Engineer: The target is a putative enzyme related to lactoylglutathione lyase, from Rhodobacterales.

Target sequence: MTPYFTVPDADGFITFLHALFGAELIKDTRYDNGTIQHARLRIGTSVLMLNQATRDYPANISQIHIQVSDAAAAYAKALELGAISLMSPNLRPHGEHMAGITDPFGNIWWLASRA

Starting nanobody, numbered sequentially along the chain: QVQLQESGGGLVQAGGSLRLSCAASGSNIGDYPAGWYRQAPGKQREFVAISEGDETYYAGSVKGRFTISRDNAKNTVYLQMNSLEPEDTAVYYCNVALNLRHYWGQGTQVTVSA

Here is the predicted structure of the unmutated complex.
């Protein structure tokens, strides 16, 4: 299963994903005006897709659960990158550390790491 | 619904102090994330400080100078800003995250003159 994001600022979103998760661009296709028509990125072993929101393809909001090496570190980094706190890092009943943020593009990220 | 009202902003000389208040109504904010974000003209909004339960988080640029606190009896969050610098000039916004929603105040202007 591959998540697909339609966001208000696709170039900014790629920059955010790279800075926070080390996302690497696999491929993009752009319209003549330079806006992203389609992009594919890799985070670890996972792939995601995204494009620039337009009038005909409006932005969506997604919630993503992602395993990271250190949930507290990812949370702090996300805040530095302009995210807003939803839930500070804490130990969950099932033994994972977890935090929540809303990114600058409206998406919710649940950041999880092994305790 | 949560309504937030900020106060305490103003003009201050570098090295001075201000205390911001964020009074919440509609719901108790006790255990939920509550904090301060700021936006200077022409810049993106940035994180300043968060309080959630017994935990606090600070942006690196304000650590040691700013202190966030809360008074649950008054349903209010505070930001004590000491050793203010011109780079701290911004509109400061209070935010509470409740039920996966963000509630924002109107903002209060802080201006630090050289």
């Amino acid at each position: 299963m591959t998540p697909y994001f339609t966001v208000p600022d696709a170039d900014g979103f790629i920059t955010f994903l790279h800075a926070l998760f080390g996302a690497e661009l696999i491929k993009d296709t752009r319209y003549d005006n330079g806006t992203i028509q389609h992009a594919r990125l890799r985070i670890g072993t996972s792939v995601l897709m995204l494009n620039q929101a337009t009038r005909d393809y409006p932005a969506n909001i997604s919630q993503i659960h992602i395993q990271v090496s250190d949930a507290a570190a990812a949370y702090a980094k996300a805040l530095e990158l302009g995210a807003i706190s939803l839930m500070s890092p804490n130990l969950r009943p099932h033994g994972e550390h977890m935090a929540g943020i809303t990114d600058p593009f409206g998406n919710i990220w649940w950041l999880a790491s092994r305790a | 619904q949560v309504q937030l009202q900020e106060s305490g902003g103003g003009l201050v000389q570098a090295g001075g102090s201000l205390r911001l208040s964020c009074a919440a109504s509609g719901s108790n904010i006790g255990d939920y994330p509550a904090g301060w974000y700021r936006q200077a003209p022409g810049k993106q909004r940035e994180f300043v400080a968060i309080s959630e339960g017994d935990e606090t988080y600070y942006a690196g640029s304000v650590k040691g100078r700013f202190t966030i606190s809360r008074d649950n009896a008054k349903n209010t969050v505070y930001l004590q800003m000491n050793s203010l610098e011109p780079e701290d000039t911004a509109v400061y916004y209070c935010n509470v995250a409740l039920n996966l929603r963000h509630y924002w105040g109107q903002g209060t202007q802080v201006t630090v003159s050289a």

Analyst: All structures and binding outcomes here are computed predictions, not measurements.

Engineer: The first design is P33Y/A97L/L100H. The nanobody's P33, in CDR1, grazes target S85, L86 and M87. In CDR3, A97 rests against target L86, and L100 against W110. Does this weaken or strengthen predicted binding?

Analyst: It weakens it greatly, and no reliable binding arrangement emerges. Larger side chains at 33 and 97 may crowd the target strand, but the substitutions can't be judged separately.

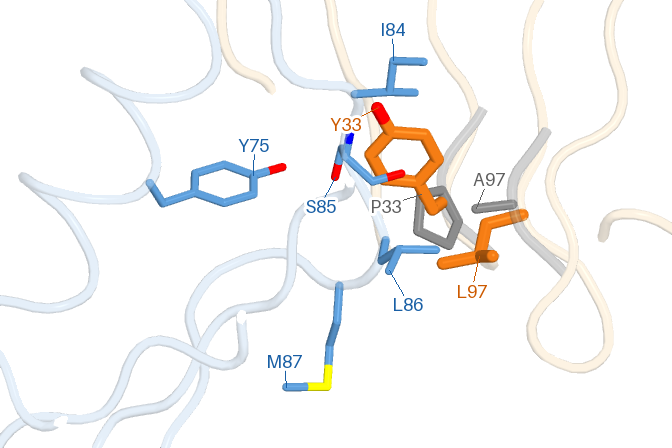
P33Y and A97L, laid onto the earlier design's pose near target I84 to M87, with old side chains gray, new ones orange and target residues blue. These views use one predicted model apiece and draw its polar contacts as dashes; the discussion ignores those that don't recur across predictions.

Engineer: What is the expected outcome of P33N/Y57T? Y57, in CDR2, lies against target Y75, S88 and P89.

Analyst: Probably improved binding, and this becomes the baseline. N33 hydrogen-bonds to target S85 and fits against S85 and L86, while T57 only brushes Y75 and L79. Asparagine's amide offers hydrogen bonding that proline's ring can't, which may help, though the gain belongs to the pair.

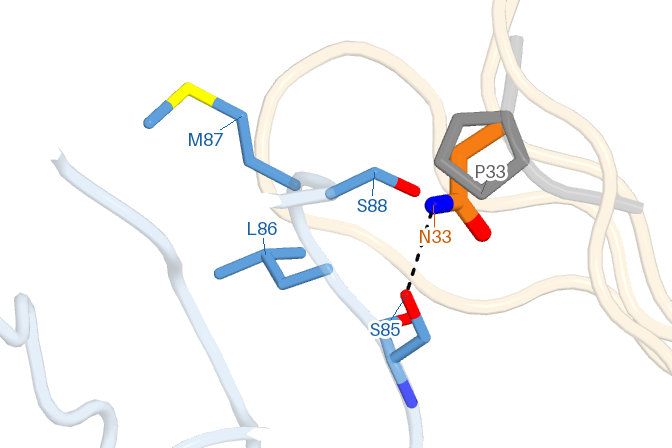
P33N beside target S85 to S88.

Engineer: N33A/T57Y replaces that asparagine and restores the tyrosine. Is it predicted to bind less well than the baseline?

Analyst: Yes, much less well. Y57 recovers its contacts with target Y75, S88 and P89, but A33 hardly reaches S85 and L86. The tyrosine's extra contact apparently can't make up for losing the asparagine.

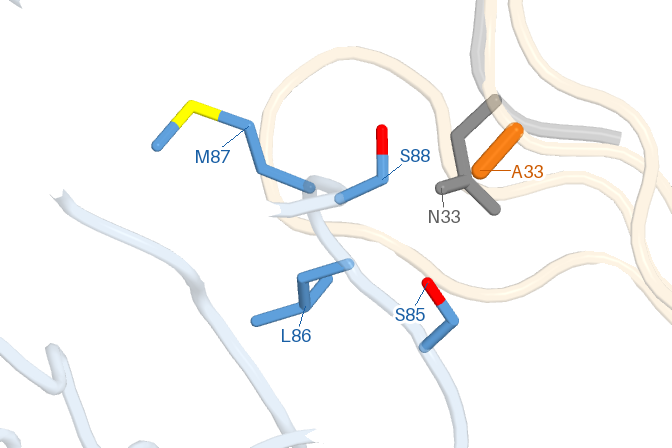
N33A beside target S85 to S88.

Engineer: Next is L100Y/H102Y. L100 meets target W110, while H102, also in CDR3, touches target I84, L86 and T102 and hydrogen-bonds to that threonine. Does predicted binding weaken or strengthen?

Analyst: It weakens sharply, leaving the complex uncertain. Tyrosine is longer than either original residue and can't reproduce histidine's hydrogen-bonding geometry, so either substitution could spoil the fit.

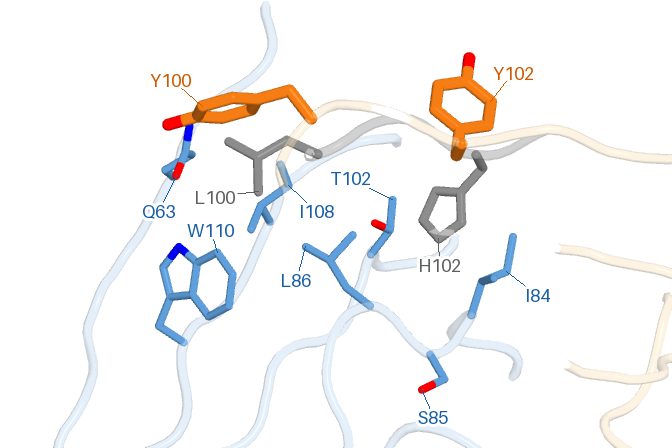
H102Y and L100Y, laid onto the earlier design's pose near target L86, T102 and W110.

Engineer: What do you expect from Y32L? Y32 is in CDR1 and has no consistent contact with the target.

Analyst: Probably improved binding, so it joins the baseline. L32 has no consistent contact either, so the contacts don't explain the gain. An effect on the loop carrying N33 is one possibility.

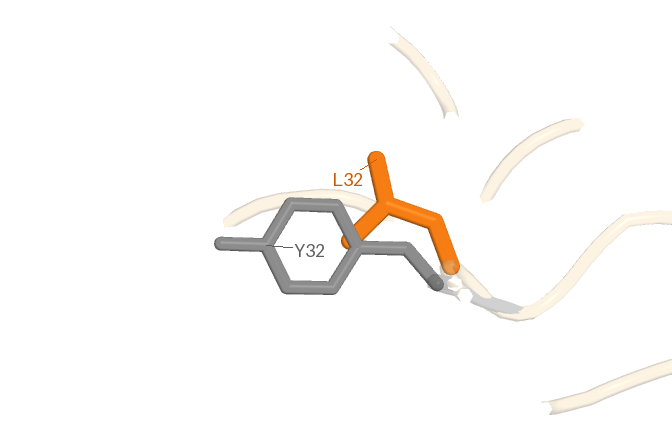
Y32L, with no target residue close enough to be drawn.

Engineer: E52, in CDR2, touches target S88 and hydrogen-bonds to both its backbone and its side chain. Is E52D predicted to bind less well than the baseline?

Analyst: Yes, less well. D52 still touches S88 but loses those hydrogen bonds. The nanobody's N33 gains one to S88 while losing its close fit against S85. Aspartate keeps the charge but is one carbon shorter, so reach seems to matter.

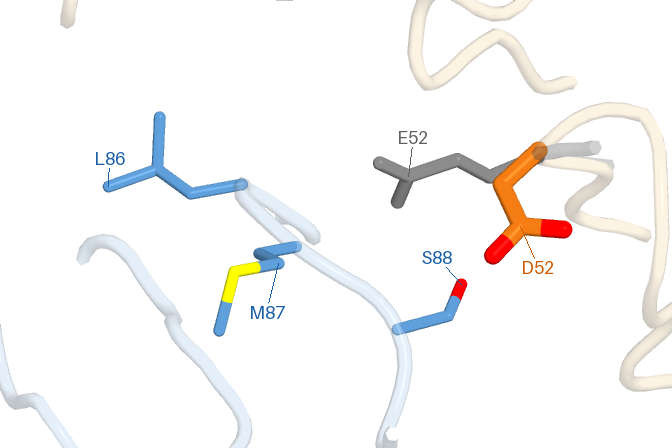
E52D beside target L86, M87 and S88.

Engineer: Does L100I, at the contact with target W110, weaken or strengthen predicted binding?

Analyst: Neither; it's about steady, and the baseline keeps leucine. I100 settles against target I108 instead, and framework F47 loses contact with target E80. One hydrophobic contact seems to stand in for another.

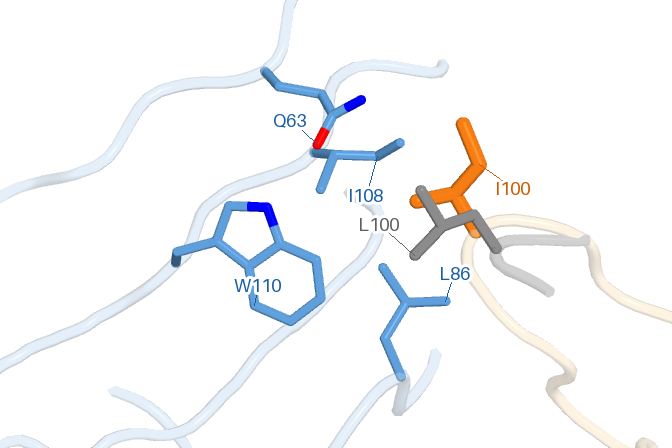
L100I near target I108 and W110.

Engineer: And the expected outcome of L100E, replacing the same leucine?

Analyst: Probably diminished binding. E100 still meets target W110 and adds a hydrogen bond to Q63. Framework Q44 gains one to the backbone of target L81, and F47 again loses E80. Moving a charge out of water to sit beside a tryptophan may cost more than the new bonds repay.

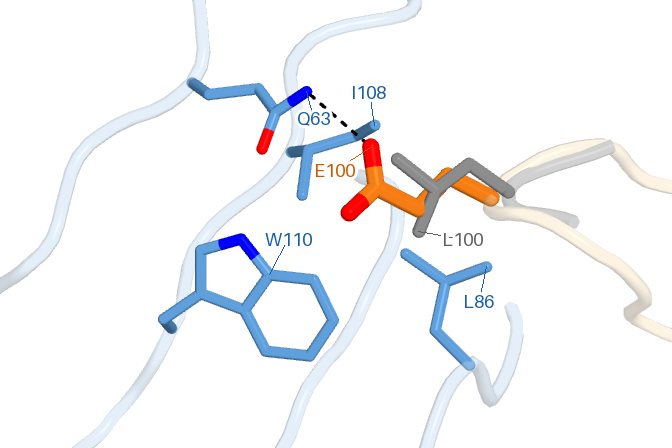
L100E near target Q63 and W110.

Engineer: In CDR2, E55 skims target S88 and P89, and T57 skims Y75 and L79. Is E55R/T57G predicted to bind less well than the baseline?

Analyst: No, about as well, and it isn't carried forward. R55 hydrogen-bonds to target S88 and reaches N90, while G57 has no lasting contact. The nanobody's E52 loses its close fit against S88, and F47 loses target E80. Gains and losses may cancel.

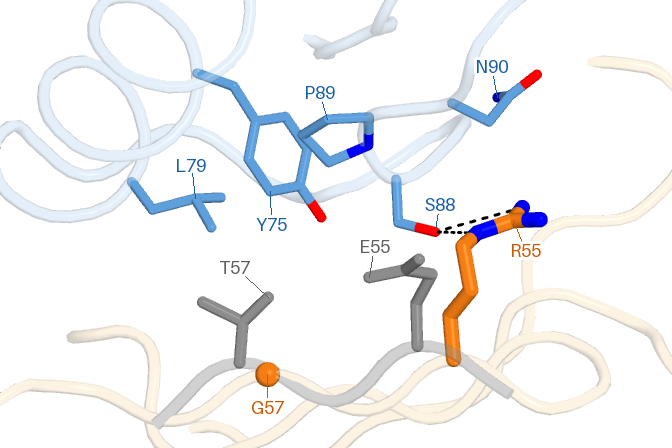
E55R and T57G near target Y75, L79 and S88 to N90.

Engineer: Now T57Y/L100G/H102F. T57 is near target Y75, L100 meets W110, and H102 hydrogen-bonds to T102. Does predicted binding weaken or strengthen?

Analyst: It weakens greatly, with no dependable placement on the target. Glycine removes the hydrophobic side chain, and phenylalanine can't make histidine's hydrogen bond. Both are plausible costs, and the tyrosine may contribute too.

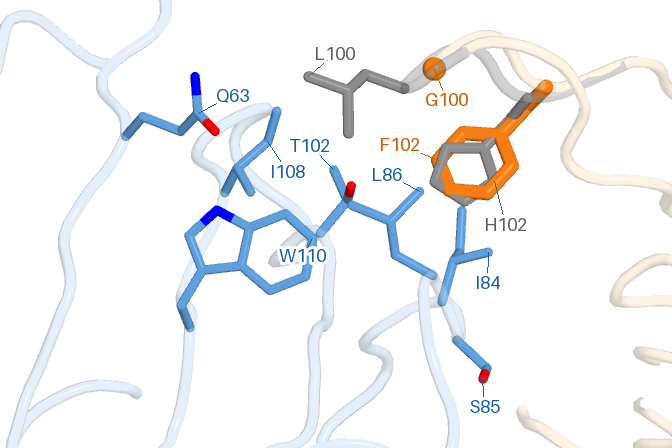
H102F and L100G near target L86, T102 and W110.

Engineer: What is expected of N33S/I50Y/L100R? N33 hydrogen-bonds to target S85, I50 in CDR2 lies against L79 and S85, and L100 against W110.

Analyst: Probably much diminished binding, and the nanobody's position is unresolved. Serine shortens the polar reach, tyrosine may crowd the strand, and arginine puts a charge at a hydrophobic contact. Any could be responsible.

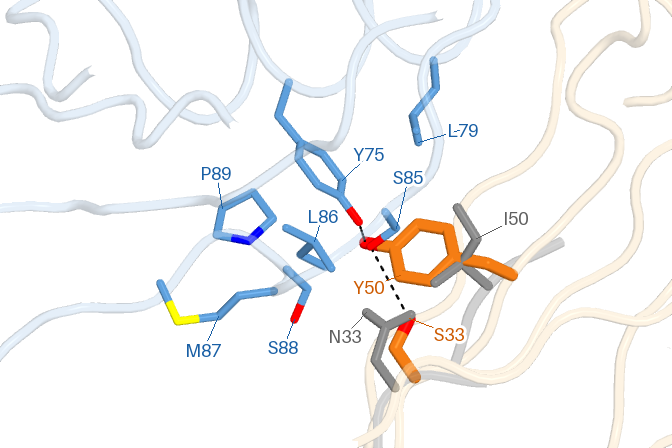
I50Y and N33S near target L79, S85 and S88.

Engineer: A97R/L100Q changes the residues facing target L86 and W110. Is it predicted to bind less well than the baseline?

Analyst: Yes, far less well. R97 still touches L86, but Q100 has no stable contact. The nanobody's H102 loses target T102, hydrogen bond included, and N33 fits less closely against S85. New contacts from binder E55, T57 and G60 to target S88, Y75 and E80, respectively, don't compensate. The nanobody seems to shift, perhaps to accommodate arginine.

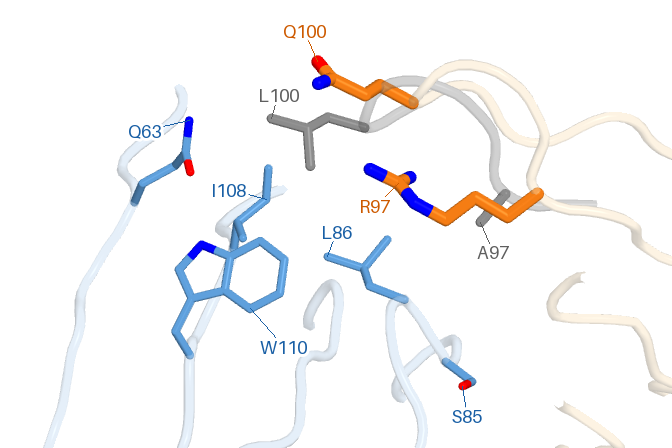
L100Q and A97R near target L86 and W110.

Engineer: Take N33D/E55L/L100P, where the old residues bond to target S85, graze S88 and P89, and touch W110, respectively. Does predicted binding weaken or strengthen?

Analyst: It weakens severely, and no trustworthy complex emerges. Aspartate lacks asparagine's hydrogen-bond donor, and proline could distort CDR3, though no substitution is isolated.

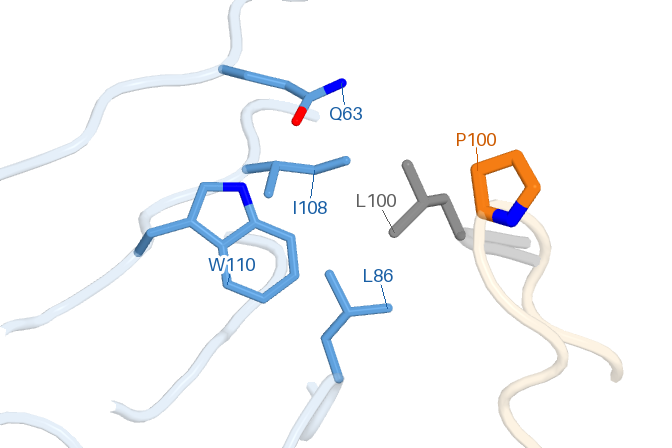
L100P, laid onto the earlier design's pose near target I108 and W110.

Engineer: What is the expected outcome of N33I/E55Q/A97F? N33 and A97 both touch target L86, N33 also bonds to S85, and E55 is at the edge by S88.

Analyst: Probably far weaker binding, with the docking left in doubt. Isoleucine gives up side-chain hydrogen bonding, and phenylalanine may not fit in alanine's space. Every design enlarging position 97 fares badly, though always alongside other substitutions.

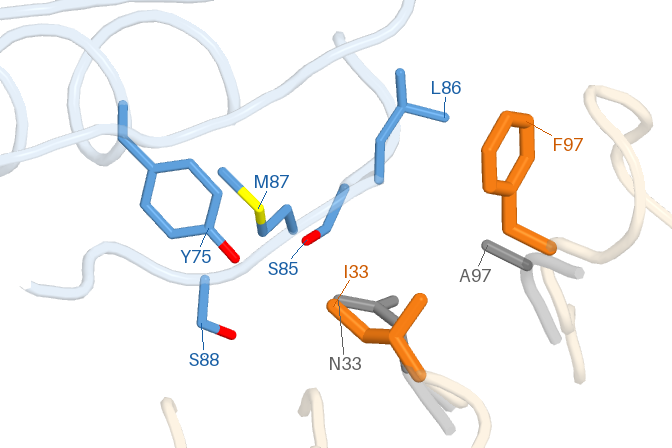
N33I and A97F near target S85 to S88.

Engineer: In G30S/I50V/E55S, G30 in CDR1 has no regular target contact, I50 touches target L79 and S85, and E55 brushes S88 and P89. Is it predicted to bind less well than the baseline?

Analyst: No, it's predicted to bind better, and all three enter the baseline. S30 stays clear of the target, V50 keeps S85 but not L79, and S55 just reaches S88. The nanobody's N33 adds a hydrogen bond to target S88, and T57 closes on Y75. Meanwhile E52 loses its bond to the S88 side chain, and F47 loses target E80. Smaller CDR2 side chains may let the surfaces settle together, but no single substitution can take the credit.

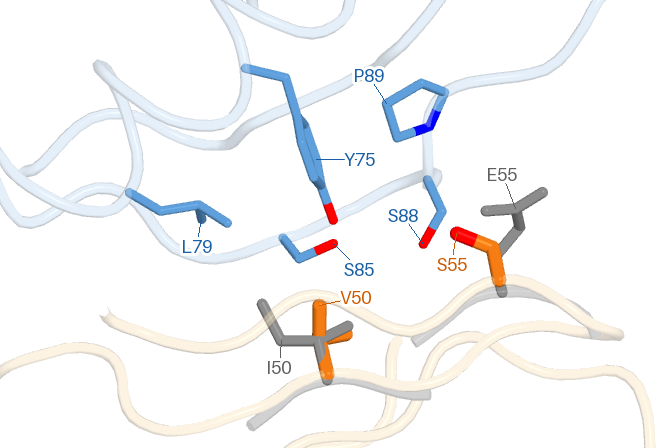
I50V and E55S near target L79, S85 and S88.

Engineer: With L32S/N33I, L32 has no consistent contact, while N33 now hydrogen-bonds to target S85 and S88. Does predicted binding weaken or strengthen?

Analyst: It weakens greatly. I33 lies along target S85, L86 and M87 but makes no hydrogen bonds, and S32 remains out of contact. The nanobody's E52 regains its bond to the S88 side chain, and T57 loses target Y75. Hydrophobic contact seems a poor replacement for the amide, although losing L32 could also matter.

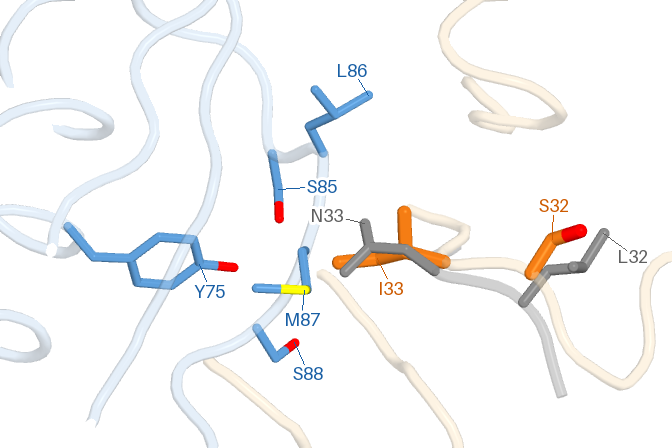
N33I and L32S near target S85 to S88.

Engineer: What do you expect from E52Q/S55P/T57V? E52 touches target S88 and bonds to its backbone, S55 grazes it, and T57 rests against Y75.

Analyst: Probably much diminished binding. Q52 keeps the backbone bond but fits less closely, P55 skims target S88 and P89, and V57 and V50 both meet Y75. Such small contact changes don't explain the drop. The lost charge or a proline-strained CDR2 might.

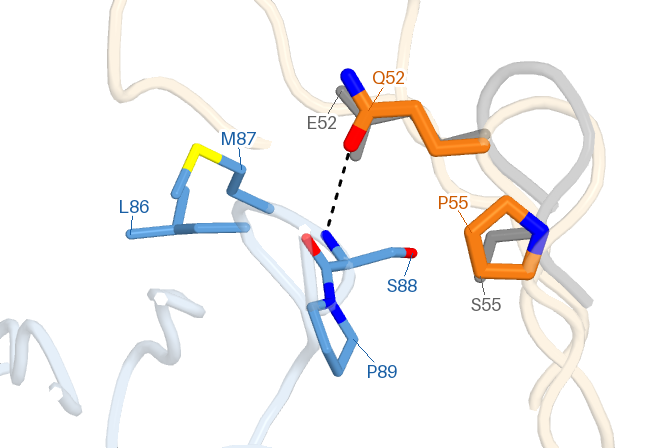
E52Q and S55P near target L86 to P89.

Engineer: Which design is best overall?

Analyst: The one carrying G30S/Y32L/P33N/I50V/E55S/Y57T. It's predicted to bind far better than the start, with a confidently modelled interface.

Final sequence: QVQLQESGGGLVQAGGSLRLSCAASGSNISDLNAGWYRQAPGKQREFVAVSEGDSTTYAGSVKGRFTISRDNAKNTVYLQMNSLEPEDTAVYYCNVALNLRHYWGQGTQVTVSA

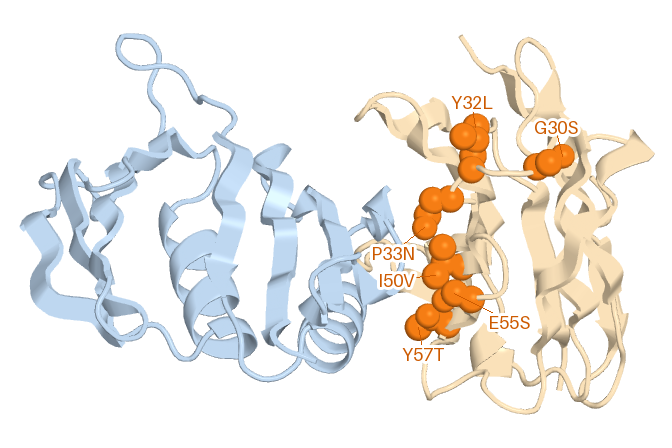
The whole final complex, with the target pale blue, the binder pale orange and side chains that differ from the start as orange spheres.

Engineer: What does this target want from a binder?

Analyst: The predictions favor hydrogen bonds along target I84 to S88, flanked by hydrophobic contacts. On the binder, that means asparagine at 33 for target S85 and S88, and glutamate's reach at 52 for the S88 backbone. In CDR3, they favor a small residue at 97 against target L86, leucine or isoleucine at 100 near W110 and I108, and histidine at 102 bonding to target T102.

The framework contributes too, though no design varies it. Y37, R45 and W104 surround target I84, Y37 bonds to the S85 backbone, and F47 meets L79. Compact residues at binder 50, 55 and 57 do well in combination, and leucine beats tyrosine at 32 without a steady contact.

The clearest things to avoid are shortening E52 and putting an acid at 100. Bulk at 97 and replacing N33 or H102 also look unfavorable, though that evidence comes only from combined substitutions.